# Fitting a nanobody to a ribosomal protein acetyltransferase

One phenylalanine stood out at this site, an aromatic ring on a strand of the target with both oily and acidic neighbours. The target was the [ribosomal protein bS18]-alanine N-acetyltransferase of Sulfurihydrogenibium, and the binder was a 112-residue nanobody. Every structure and outcome here is a computed prediction, and none comes from an assay.

Target sequence: MTFRPLNPTEKEIVKSFLRDIFEKDFDDSFFSENNNPTVLEINGEIIGFLSYFYILDEAELFLIAVKKEFQGLGYGKILLEYLLNKLKENNVKVCYLEVSSKNSRVINLYKKFGFYEYGYREKYYSNSDDAILMKKEL

Starting nanobody: EVQLVESGGGLVQAGGSLRLSCVASGISFSRYFMAWYRQPPGNERDWVATIARSSSIYADSVKGRFTVSRDNAKNTLYLQMNSLEPEDTATYYCWDYKLGIWGQGTLVTVSS

Residues are numbered sequentially along each chain, without an antibody numbering scheme. That phenylalanine, the target's F53, began in contact with the nanobody's F33, T50 and Y97. All swaps were in the nanobody, and each mutant was built from and compared with the working design, the best one so far.

## 1. S54→R

Scoring S54→R suggested better binding to the target. In CDR2, serine had hydrogen-bonded to the target's E58. Arginine kept the backbone hydrogen bond, lay against E58 and formed a salt bridge with neighbouring D57. A larger side chain able to carry positive charge plausibly suited this acidic patch. The mutant became the working design.

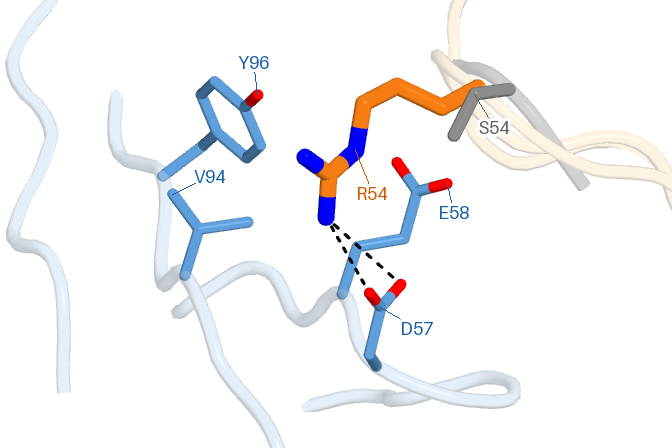
S54→R near the target's D57 and E58, with the old side chain gray, the new one orange and target residues blue. Here and below, any dashes link polar atoms that lie close in one sampled model; the discussion ignores those that don't recur across predictions.

## 2. K98→R

With K98→R, recognition of the target was expected to deteriorate. Both side chains at this CDR3 position formed salt bridges with the target's E60 and E98 and rested on its F62. The nanobody's W95 lost touch with the target's S32, but the contacts offered no clear explanation. Lysine stayed.

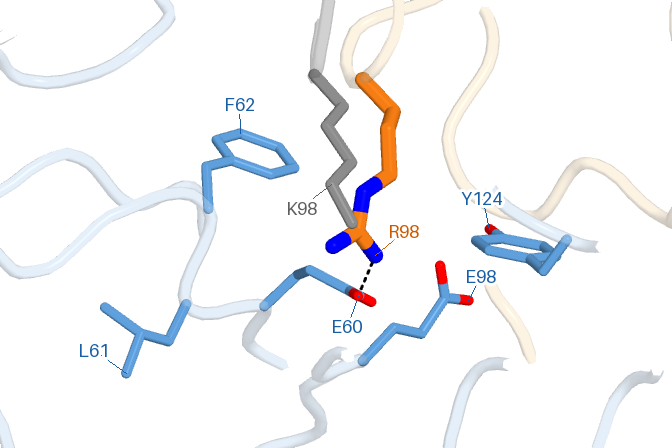
K98→R beside the target's E60, F62 and E98.

## 3. F29→V + F33→A + R54→H

F29→V + F33→A + R54→H weakened predicted binding. In CDR1, F33 had spanned the target's F53, I55, E58, A59 and E60, whereas alanine reached only F53. V29 lost a faint contact with the target's Y124, and H54 traded the D57 salt bridge for a hydrogen bond to the target's Y96. Removing the broad ring at 33 was a plausible cause, though it was not tested alone. The mutant was dropped.

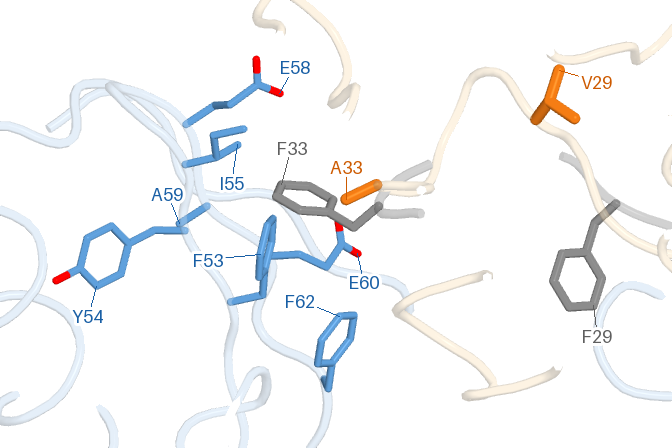
F33→A and F29→V, with target residues including F53, I55 and E60.

## 4. Y32→I

With Y32→I introduced, the nanobody's computed affinity rose. The CDR1 tyrosine had only grazed the target's R121, while isoleucine settled against its E60 and Y96. The nanobody's I27 and R31 also gained contacts, although its R53 lost a salt bridge to E60. The compact, branched side chain may have seated the loop better. This became the working design.

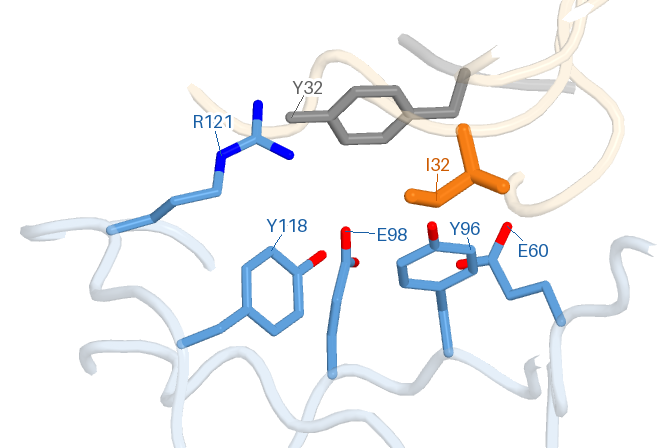
Y32→I near the target's E60, Y96 and R121.

## 5. R53→L

Scoring R53→L suggested essentially unchanged binding. Like arginine, leucine leaned on the target's Y96 and made a backbone hydrogen bond to its E58. Neither contact requires a charge, which may explain why this CDR2 position tolerated the swap. The working design kept arginine.

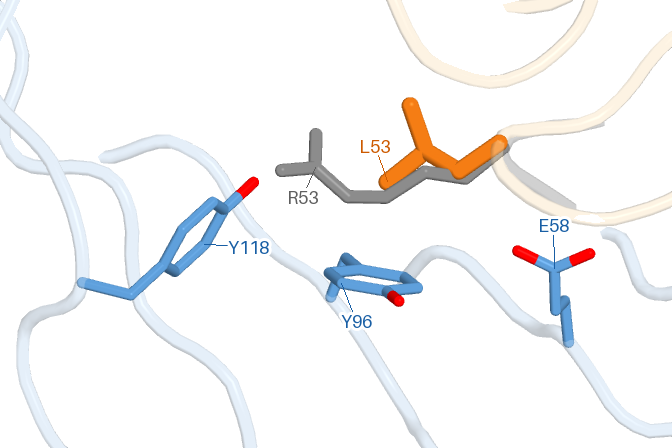
R53→L beside the target's E58 and Y96.

## 6. K98→D

Under K98→D, recognition was predicted to deteriorate sharply. Lysine had lain against the target's F62 and E98, but the mutant could not be placed reliably on the target. Aspartate would bring negative charge close to the target's E60 and E98, so repulsion was a reasonable inference. The swap was discarded.

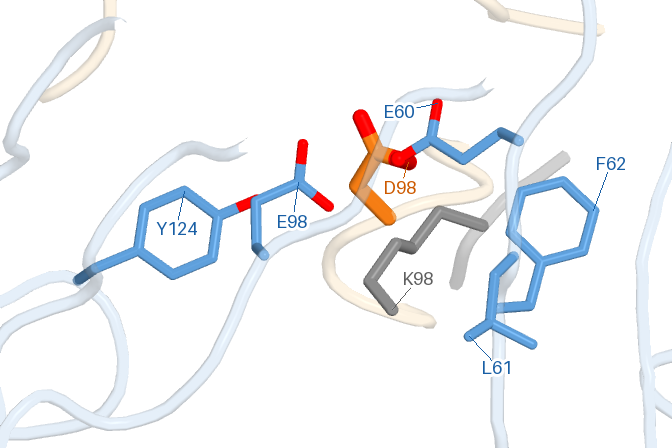
K98→D with the target's E60, F62 and E98.

## 7. R53→V + K98→R + G100→A

R53→V + K98→R + G100→A strengthened modelled binding. V53 preserved the contacts with the target's E58 and Y96. R98 added a salt bridge to the target's E98 and a hydrogen bond to its Y125. In CDR3, A100 kept the backbone hydrogen bond to the target's S29, and its added methyl group came with new packing against helical S29 and F30.

All three were carried forward, with no way to divide the credit. K98→R had been unfavourable alone in an earlier design, so either its surroundings mattered or its companions outweighed it.

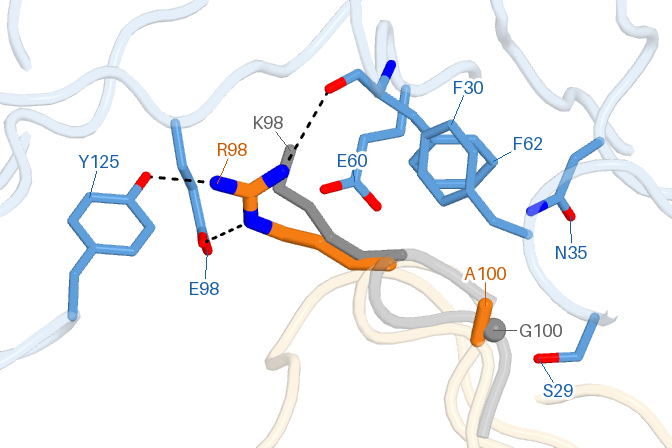
K98→R and G100→A with the target's S29, F30, E98 and Y125.

## 8. S28→N + F29→Y + A52→G + I57→A

With S28→N + F29→Y + A52→G + I57→A in place, predicted affinity rose. In CDR1, position 28 gave up its faint contacts, while Y29 lay against the target's R121 and Y124, which phenylalanine had only brushed. In CDR2, G52 lost alanine's contact with the target's I55, and A57 still met I55 and L56.

The framework's W47 now reached I55, and T50 met the target's F53. Smaller CDR2 side chains may have allowed a closer approach, but no swap was isolated. All four entered the working design.

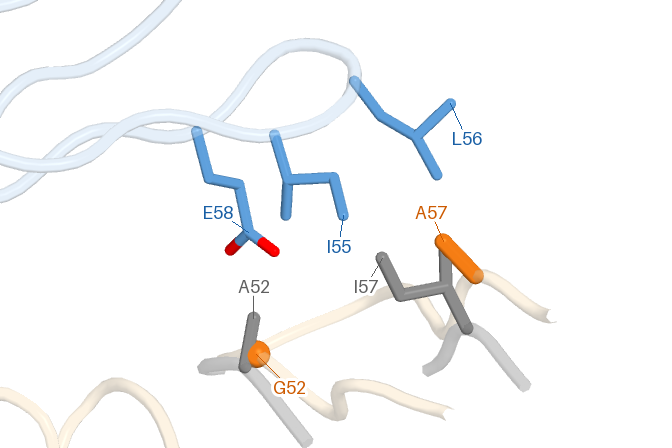
I57→A and A52→G beside the target's I55, L56 and E58.

## 9. R54→H

Scoring R54→H suggested little change in binding. Histidine kept the backbone hydrogen bond to the target's E58 but lost the packing against it and the D57 salt bridge. That bridge therefore seemed dispensable, and the loss in mutant 3 more likely came from its CDR1 swaps. Arginine stayed.

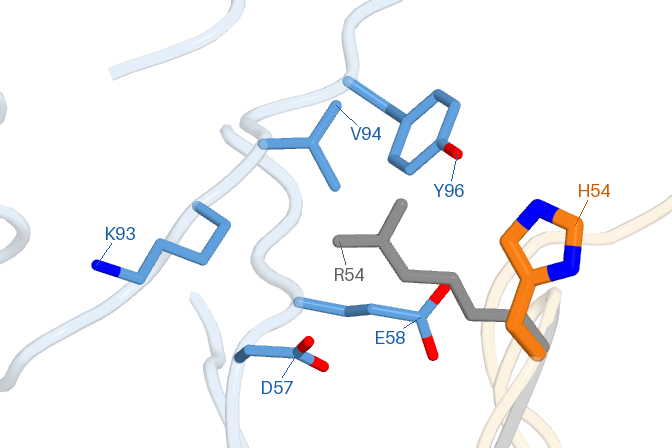
R54→H near the target's D57 and E58.

## 10. S30→D + I32→M + R98→Q

Given S30→D + I32→M + R98→Q, recognition was expected to deteriorate greatly. D30, like serine, only skimmed the target's R121. M32 kept contact with the target's Y96 but exchanged E60 for Y118. Q98 replaced the salt bridges to the target's E60 and E98 with hydrogen bonds. Losing the positive charge between these carboxylates was a likely contributor, though the other swaps may have added to the cost. None was kept.

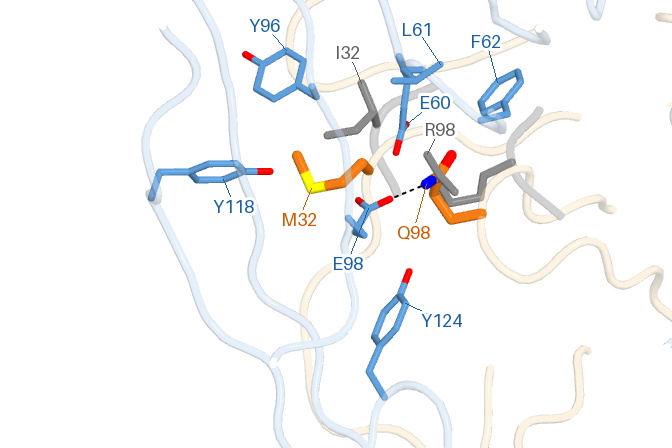
R98→Q and I32→M with the target's E60, Y96, E98 and Y118.

## 11. Y29→V + F33→L + R54→N

Y29→V + F33→L + R54→N weakened computed binding. V29 made a backbone hydrogen bond to the target's R121 but lost the ring's packing there and on Y124. L33 still reached the target's F53, I55 and E60, but not E58 or A59. N54 retained only its backbone bond to E58. Reduced aromatic coverage could explain the loss, as in mutant 3, although the nanobody's R98 also sat near the like-charged R121. The working design stood.

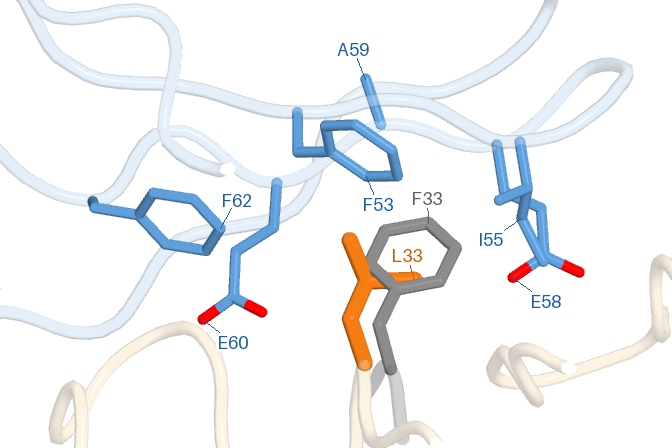
F33→L against the target's F53, I55 and E60.

## 12. R54→K

With R54→K introduced, predicted affinity held about steady. Lysine kept the backbone hydrogen bond to the target's E58 without bridging to D57. As with histidine, arginine's particular contacts appeared optional. The swap was not adopted.

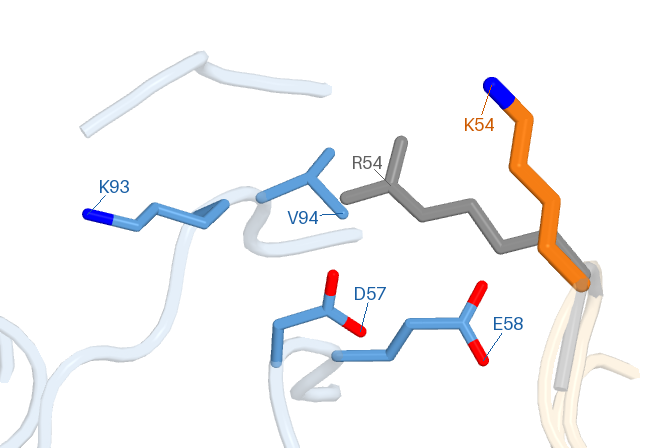
R54→K near the target's D57 and E58.

## 13. Y29→V + F33→Y + T50→L + Y97→V

Scoring Y29→V + F33→Y + T50→L + Y97→V suggested much poorer binding. No trustworthy complex emerged, so the new contacts were unknown. The original F33, T50 and Y97 had all touched the target's F53, and Y97 had also met its F62. Remodelling that cluster all at once may have spoiled the fit, but no single swap could be blamed. The mutant was set aside.

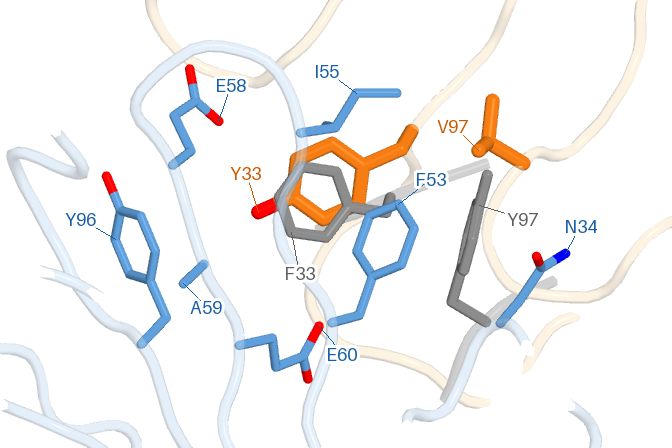
F33→Y and Y97→V with the target's N34, F53 and I55.

## 14. G52→N + R54→S + A100→M

After G52→N + R54→S + A100→M, recognition was predicted to deteriorate severely. Again the binding geometry was too uncertain to read. G52 had sat near the target's E58 and A100 against its S29, so larger side chains might have crowded either spot. Position 54 also returned to the serine that had fared less well at the start. Nothing was carried forward.

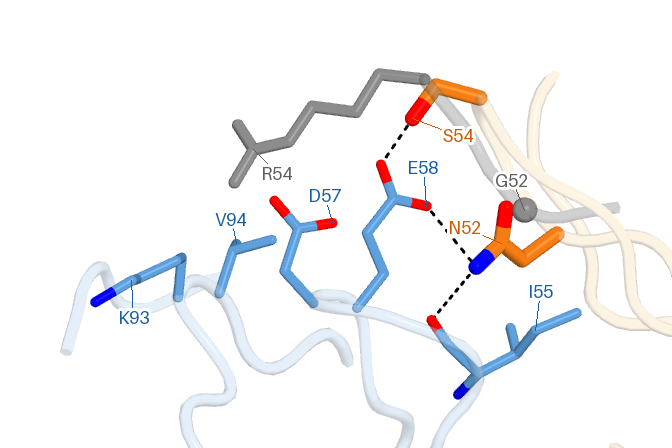
R54→S and G52→N near the target's I55, D57 and E58.

## 15. Y29→I + R54→T + S56→K

Y29→I + R54→T + S56→K greatly weakened modelled binding. I29 made no lasting contact, T54 hydrogen-bonded to the target's E58 without bridging to D57, and K56 in CDR2 merely brushed the target's I55 and L56. The nanobody shifted on the target, pulling its I32 off E60 and Y96 and its W47 off I55. The cost may thus have been spread across the interface. The mutant was dropped.

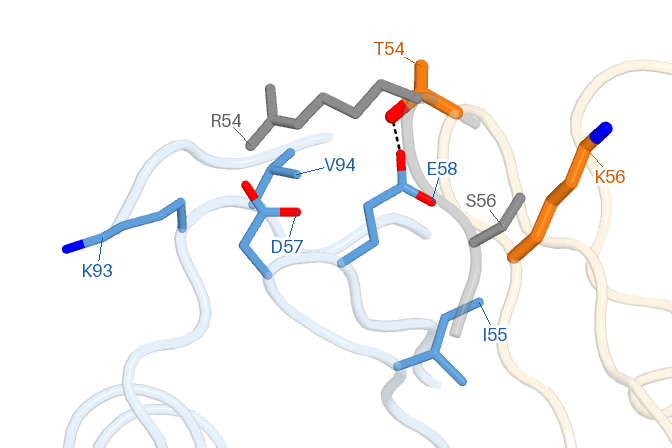
R54→T and S56→K beside the target's I55, D57 and E58.

## 16. R98→I

With R98→I introduced, predicted affinity fell steeply. Isoleucine still touched the target's E60, F62 and E98, but lost the salt bridges and the hydrogen bond to the target's L61 backbone. This lone swap suggested that packing could not replace positive charge here, in line with the aspartate and glutamine mutants. Arginine stayed.

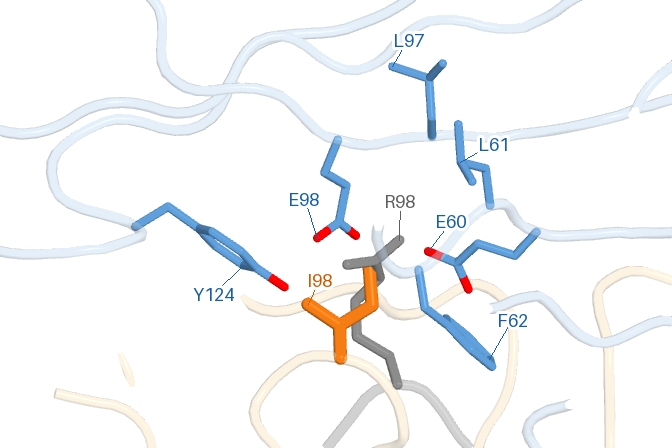
R98→I among the target's E60, L61, F62 and E98.

## What this target wants

The best design was mutant 8, which carried S28→N + F29→Y + Y32→I + A52→G + R53→V + S54→R + I57→A + K98→R + G100→A. It was predicted to bind far better than the starting nanobody, with a confidently modelled interface.

Final nanobody: EVQLVESGGGLVQAGGSLRLSCVASGINYSRIFMAWYRQPPGNERDWVATIGVRSSAYADSVKGRFTVSRDNAKNTLYLQMNSLEPEDTATYYCWDYRLAIWGQGTLVTVSS

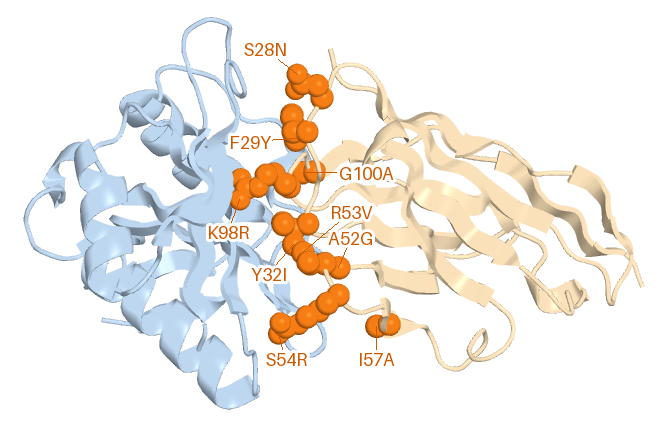
The final complex, with the target pale blue, the nanobody pale orange and side chains that differ from the start as orange spheres.

The predictions favoured a basic side chain at nanobody position 98, beside the target's E60 and E98, although the choice between lysine and arginine remained unsettled. They favoured isoleucine over tyrosine at 32, against the target's E60 and Y96. At 54, by the target's D57 and E58, arginine beat serine, and lysine or histidine served about as well as arginine. Position 53 needed no charge.

On evidence from combined swaps only, they also favoured keeping F33, T50 and Y97 around the target's F53, an aromatic ring at 29 against its R121 and Y124, and small residues at 52, 57 and 100. The clearest thing to avoid was an acidic or uncharged residue at 98. Shrinking the rings at 29, 33 or 97 and adding bulk at 52 or 100 also looked risky.